Recognition of the ribonuclease P protein by a designed minibinder

The target was the protein component of ribonuclease P, the enzyme that trims the 5′ leader from precursor tRNAs, from a bacterium of the Terrabacteria group. Its sequence, which may be one domain of the protein, was: MKKIHIVKENREFNRLIQNMKPVKYKNFIAYIEKGTSPVYQFGFSVGKKVGNAVVRNRVKRQLKSILDENDYQNNFKCIIIVRKGILNQSFQEMREDLNRLIEKLDITKGINQ

The site spanned helices, strands and loops, and was addressed by a helical binder of 68 residues that began as: QEESAEERLQRAMNEAFFALVNGDPDPEVRKLVAQLSPENLKKFRRFMKRQAKHFGEKEANAIAKALQ

On the target, a helix presented Asn10, Phe13, Asn14, Ile17 and Gln18 beside strands bearing Ile29, Tyr31 and Ile81, with lysines and arginines nearby. The binder engaged this surface through its first and third helices and a loop. The structures and binding effects described here came from a prediction model, and are plausible estimates rather than measurements.

Round 1 made two swaps in the binder's first helix, E15D and F17S, and scored far below the starting design. Glu15 had formed a salt bridge with target Lys48, while Phe17 had rested against target Ile17, Tyr31 and Ile81. The variant could not be placed reliably on the target. Putting a small polar serine opposite a hydrophobic patch was a plausible cause, but the two swaps were not separated.

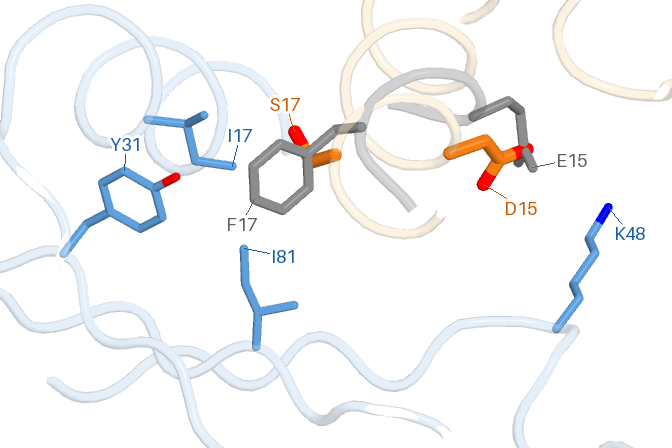
E15D and F17S with target Ile17, Tyr31, Lys48 and Ile81, showing old side chains in gray, new ones in orange and target residues in blue. Only one of the repeated predictions is pictured each time, with dashes for its possible hydrogen bonds; the text goes by what most predictions agree on, which may be fewer bonds.

Round 2 tried Q51T in the third helix, and predicted affinity was essentially unchanged. Gln51 had made hydrogen bonds to the backbone of target Ile17 and to target Tyr31, whereas the shorter threonine only grazed Ile17. New contacts elsewhere, including a bond from binder Arg50 to the backbone of target Asn19, may have compensated. The swap was not kept.

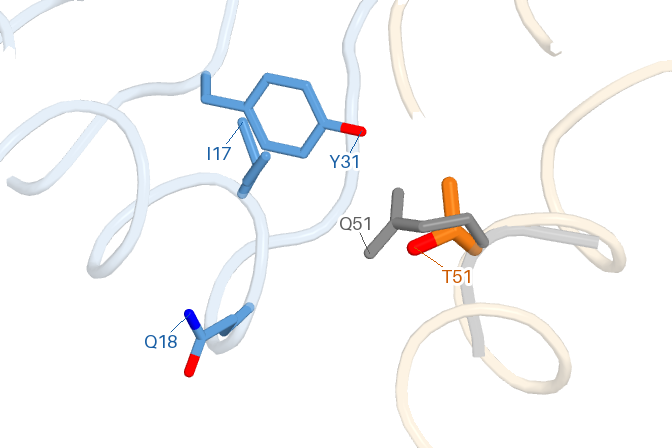
Q51T with target Ile17, Gln18 and Tyr31.

In round 3, E15W scored level with the starting design, which stayed in place. Tryptophan lay against target Lys48 where glutamate had paired with its charge, suggesting that this salt bridge was replaceable.

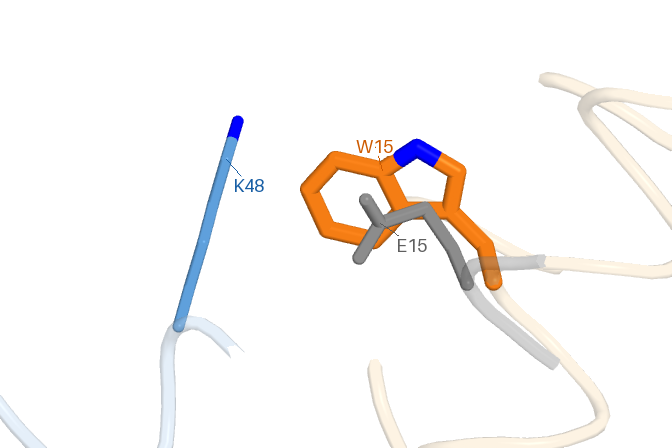
E15W with target Lys48.

Round 4 introduced F17V, which was expected to enhance affinity greatly. The phenylalanine had reached target Ile17, Tyr31 and Ile81, but valine touched only Ile17. Meanwhile, hydrogen bonds appeared earlier along the first helix: binder Gln10 bonded to target Asn14, and binder Asn14 to both target Asn14 and the backbone of target Asn10. The smaller side chain probably let the two helices settle together, a gain that outweighed losses such as the salt bridge from binder Glu15. This became the best design so far.

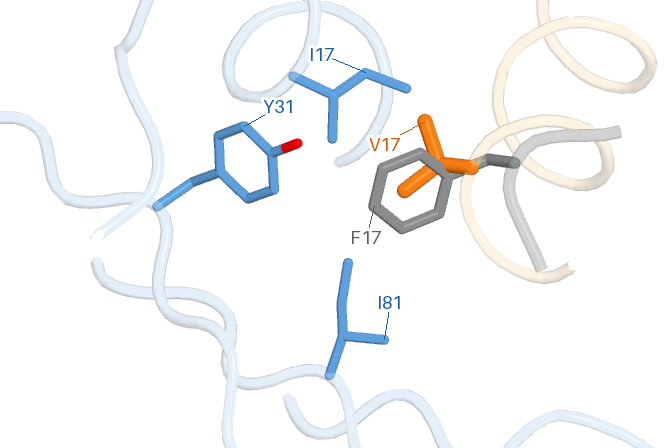
F17V with target Ile17, Tyr31 and Ile81.

Round 5 added M13Q and F18L, a pair predicted to stabilize the complex further. Binder Met13 had leaned on target Gln18, and glutamine, whose amide can both donate and accept hydrogen bonds, bonded to target Asn14 and Gln18. Binder Phe18 had covered target Phe13, Ser45 and Ile81, while leucine only skimmed Ser45, Gly47 and Ile81. Binder Arg50 also gained a bond to target Gln18. The benefit could have come from the amide pairing, the reduced bulk or both. The two swaps joined F17V in the best design so far.

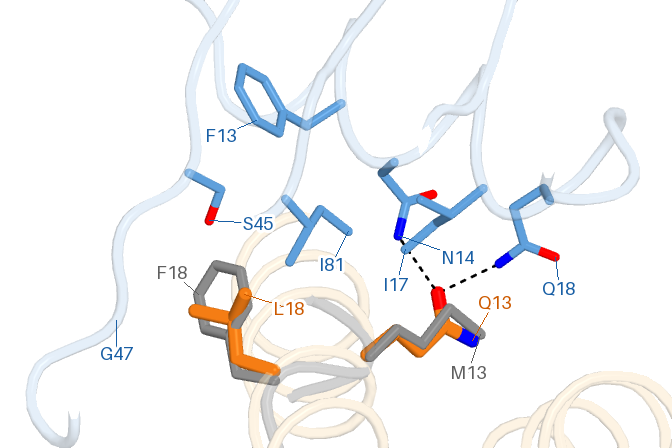
M13Q and F18L with target Phe13, Asn14, Gln18, Ser45, Gly47 and Ile81.

In round 6, F47T in the third helix made little difference to predicted binding and was not adopted. Phe47 had contacted target Ile17 and Gln18, and threonine retained only Gln18. The aromatic ring therefore seemed dispensable, perhaps because small gains elsewhere, such as binder Gln10 meeting target Arg11, offset its removal.

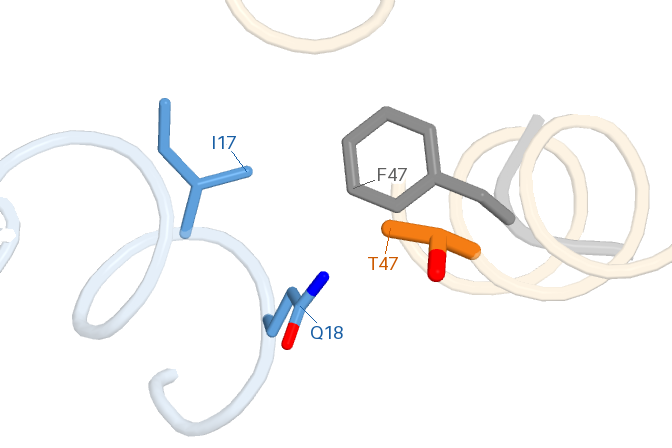
F47T with target Ile17 and Gln18.

Round 7 tested V17Y, which scored far below the best design so far. Where valine had met only target Ile17, tyrosine also reached Tyr31 and Ile81 and formed a hydrogen bond with Tyr31. However, binder Asn14 lost its bond to the backbone of target Asn10 and its close fit against target Asn14. As with the original phenylalanine, a large ring appeared to gain local contacts at the expense of the seating of the helix.

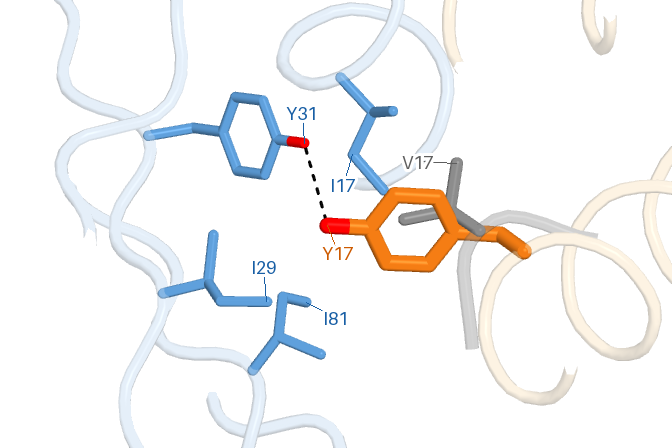
V17Y with target Ile17, Ile29, Tyr31 and Ile81.

The swap in round 8, R50K in the third helix, was predicted to be neutral. Arginine had formed a hydrogen bond with target Gln18, and lysine bonded to the backbone of the same residue. One long, positively charged donor could apparently stand in for the other, and Arg50 was retained.

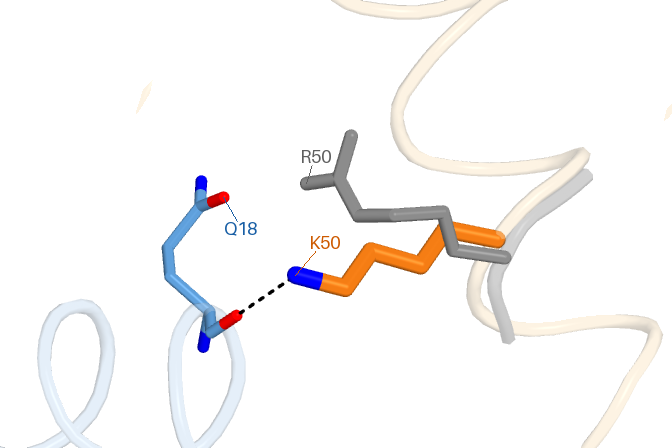
R50K with target Gln18.

Round 9 combined Q13K with V17Y and was expected to reduce affinity sharply. Lysine lay against target Asn14 without either of the hydrogen bonds that glutamine had made. Tyrosine again spread over target Ile17, Tyr31 and Ile81, and binder Asn14 lost its bonds to target Asn10 and Asn14. Since V17Y alone had been very costly, the share due to lysine could not be judged here.

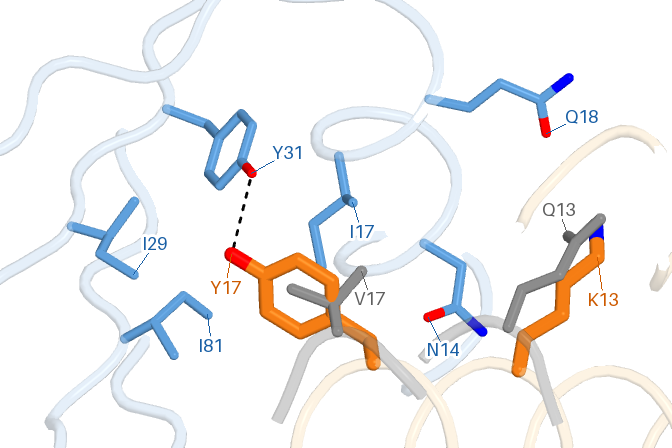
Q13K and V17Y with target Asn14, Ile17, Gln18, Tyr31 and Ile81.

In round 10, V17Y and F47Y together were predicted to destabilize the complex severely. Binder Tyr17 made the same contacts as before, while Tyr47 touched target Gln18 but gave up Ile17. The polar contacts of the first helix frayed again, with binder Gln13 losing its bond to target Asn14 and binder Asn14 its bond to target Asn10.

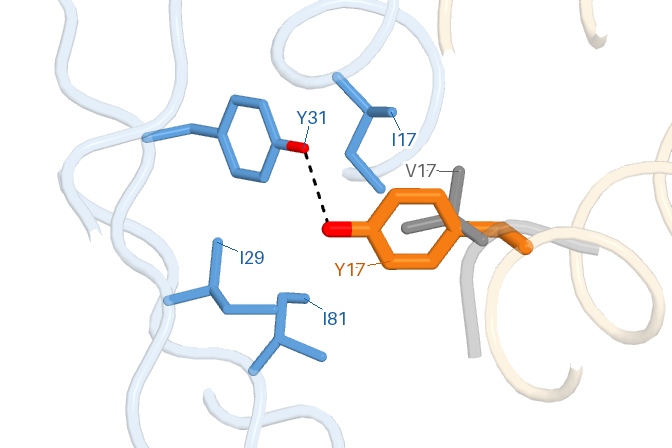
V17Y with target Ile17, Ile29, Tyr31 and Ile81.

Round 11 took F47Y alone, and it too scored far below the best design so far. Tyrosine kept the contact with target Gln18 and lost that with Ile17, but threonine had done the same without penalty. A likelier explanation lay in the first helix, where binder Gln10, Gln13 and Asn14 each lost a hydrogen bond. The added hydroxyl may have demanded enough room to shift the binder on the target.

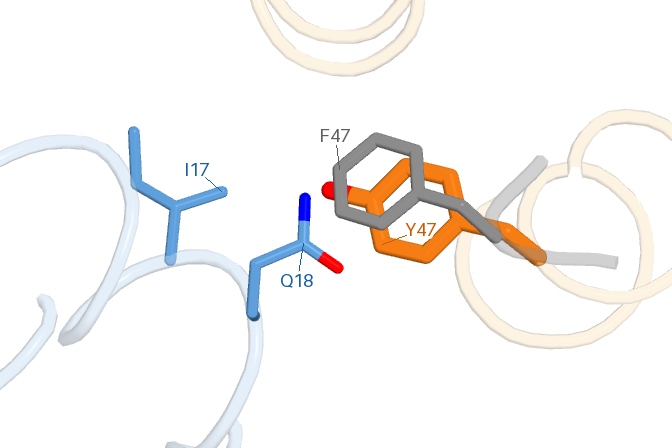
F47Y with target Ile17 and Gln18.

Round 12 made the single swap Q13K, which was expected to reduce affinity. Glutamine had bridged target Asn14 and Gln18, whereas lysine bonded only to Gln18. Binder Gln10 also lost its bond to target Asn14, and binder Arg50 its bond to target Gln18. Lysine's side chain can only donate hydrogen bonds, which may have made it a poorer partner in this cluster of amides.

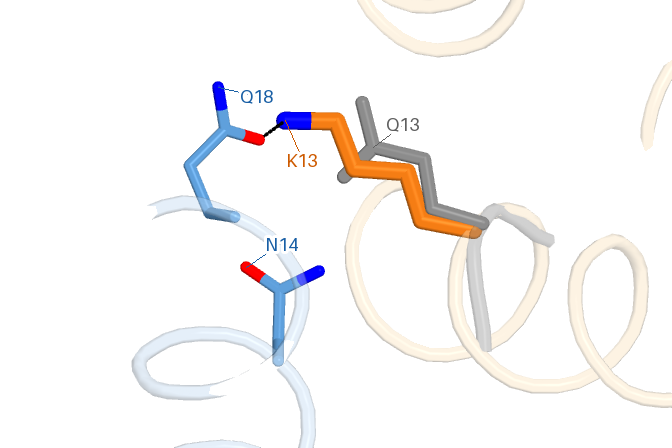
Q13K with target Asn14 and Gln18.

Round 13 paired Q13R with F47I, and predicted affinity fell steeply. Arginine preserved hydrogen bonds to target Asn14 and Gln18, and isoleucine, like the tolerated threonine, kept Gln18 while releasing target Ile17. These contacts did not explain so large a loss, and neither swap was tried alone.

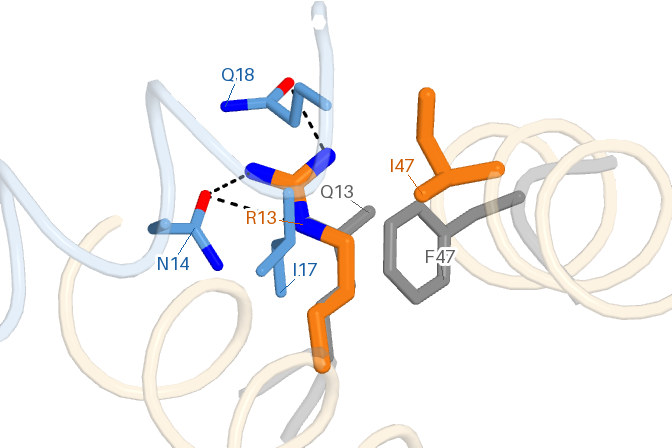
Q13R and F47I with target Asn14, Ile17 and Gln18.

In round 14, V17Y with R50K scored far below the best design so far. Lysine again bonded to the backbone of target Gln18, and tyrosine again extended to target Tyr31 and Ile81, while binder Gln13 and Asn14 each lost a hydrogen bond. Because R50K alone had been neutral and V17Y alone very harmful, tyrosine was the probable cause.

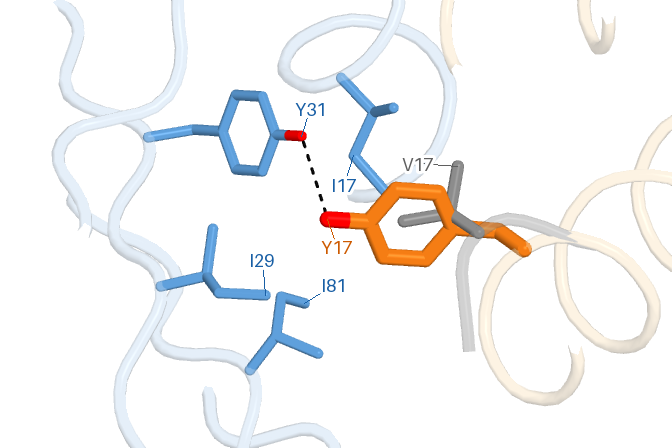
V17Y with target Ile17, Ile29, Tyr31 and Ile81.

Round 15 brought N22W in the first helix and R50H in the third, which were predicted to destabilize the complex greatly. Asn22 had rested on target Lys84 and bonded to its backbone; tryptophan lay against target Lys49 and Arg83 instead, without that bond. Histidine, shorter than arginine, lost the bond to target Gln18 and found no lasting partner. Two polar anchors thus disappeared at once, and either loss could have mattered.

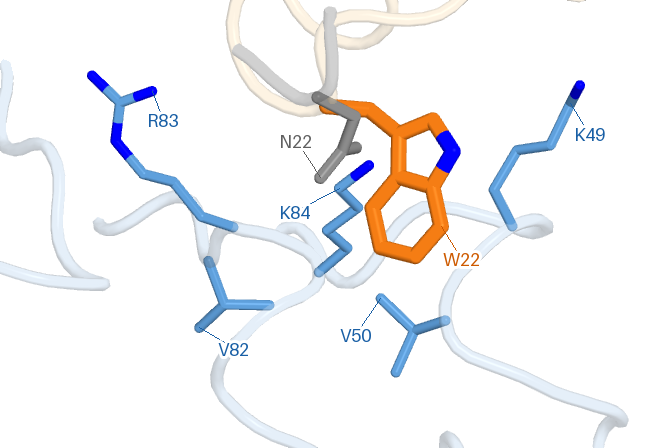
N22W with target Lys49, Val50, Val82, Arg83 and Lys84.

Round 16 joined D24G in the loop with Q51I and scored below the best design so far. Asp24 had formed salt bridges with target Lys49 and Lys84, while glycine merely brushed Lys49. Isoleucine replaced the hydrogen bonds of Gln51 with nonpolar contact against target Ile17 and Gln18. The earlier tolerance of Q51T hinted that the lost charge mattered more, although that was a different side chain in a different background.

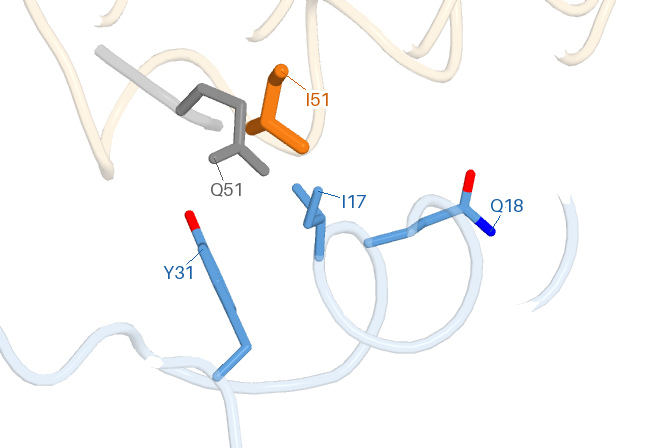
Q51I with target Ile17, Gln18 and Tyr31.

In round 17, N14F and K42R were expected to reduce affinity by a wide margin. Binder Asn14 had nestled against target Phe13 and bonded to target Asn14 and the backbone of Asn10. Phenylalanine contacted target Phe13 and Ile17 but could supply neither bond. Binder position 42, in the third helix, made no persistent contact as lysine or arginine, so N14F was the likelier cause.

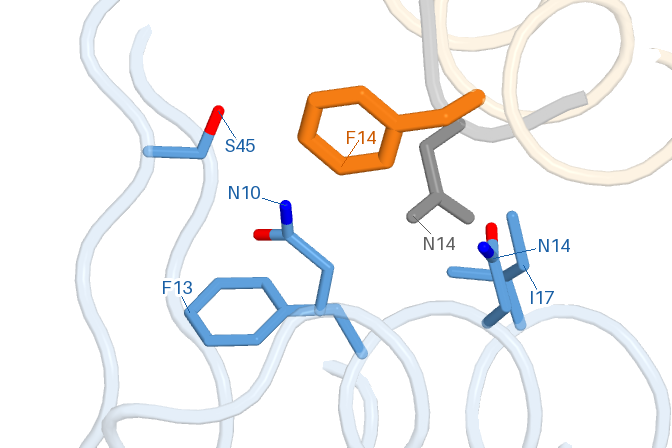
N14F with target Asn10, Phe13, Asn14, Ile17 and Ser45.

Round 18 tested N14L, which was predicted to destabilize the complex strongly. Leucine resembles asparagine in size but lacks its amide, and it traded the bonds to target Asn10 and Asn14 for glancing contact with target Ile17 and Ser45. Binder Val17 also lost its hold on target Ile17. This suggested that hydrogen bonding at position 14 helped to position the surrounding helix.

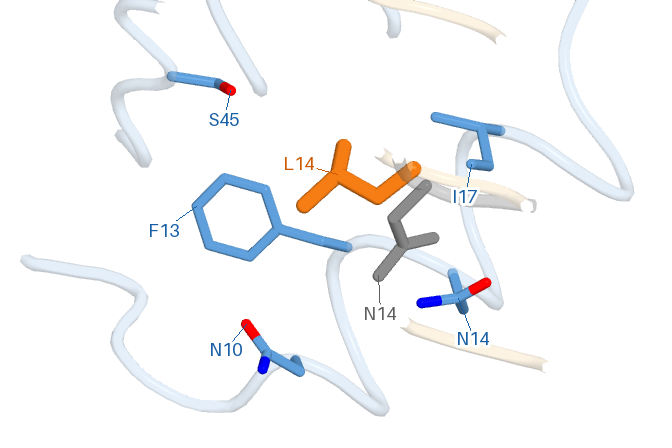
N14L with target Asn10, Phe13, Asn14, Ile17 and Ser45.

The best design overall was that of round 5, carrying M13Q, F17V and F18L. It scored far above the starting design, and its interface was predicted with confidence. Its sequence was: QEESAEERLQRAQNEAVLALVNGDPDPEVRKLVAQLSPENLKKFRRFMKRQAKHFGEKEANAIAKALQ

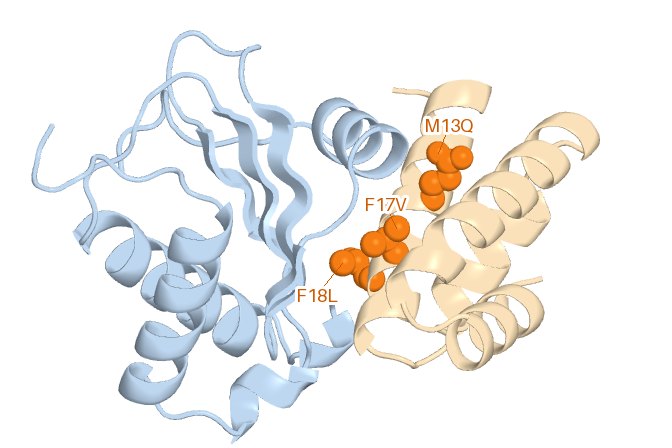
The final complex, with the target in pale blue, the binder in pale orange and the side chains that differ from the start as orange spheres.

For this target, the predictions favored a first helix that met amides with amides. Binder Gln10, Gln13 and Asn14 formed a hydrogen-bonded network with target Asn10, Asn14 and Gln18, beside a compact hydrophobic valine at position 17 that rested on target Ile17. Leucine at binder position 18 was favored in company with Gln13, though its own contribution was unresolved.

The rest of the favored interface mixed nonpolar and polar contacts. Binder Val21 sat against target Ile29, Ile81 and Arg83, binder Asn22 held the backbone of target Lys84, and the acidic binder Asp24 paired with target Lys49 and Lys84. In the third helix, Phe47, Arg50 and Gln51 gathered around target Ile17 and Gln18, while His54 and Phe55, which like Val21 were never varied, covered target Pro22 and Lys24. There was latitude in the binder for threonine at 47 or lysine at 50 and, in the starting design, for tryptophan at 15 or threonine at 51.

The predictions argued against an aromatic ring at binder position 17, a hydrophobic residue at 14, lysine at 13 and tyrosine at 47. Less certainly, since the swaps came in pairs, they discouraged serine at 17 and the removal of Asn22 or Asp24. Above all, they favored side chains that left the hydrogen bonds between the binder and target helices intact, even when a larger residue touched more of the target.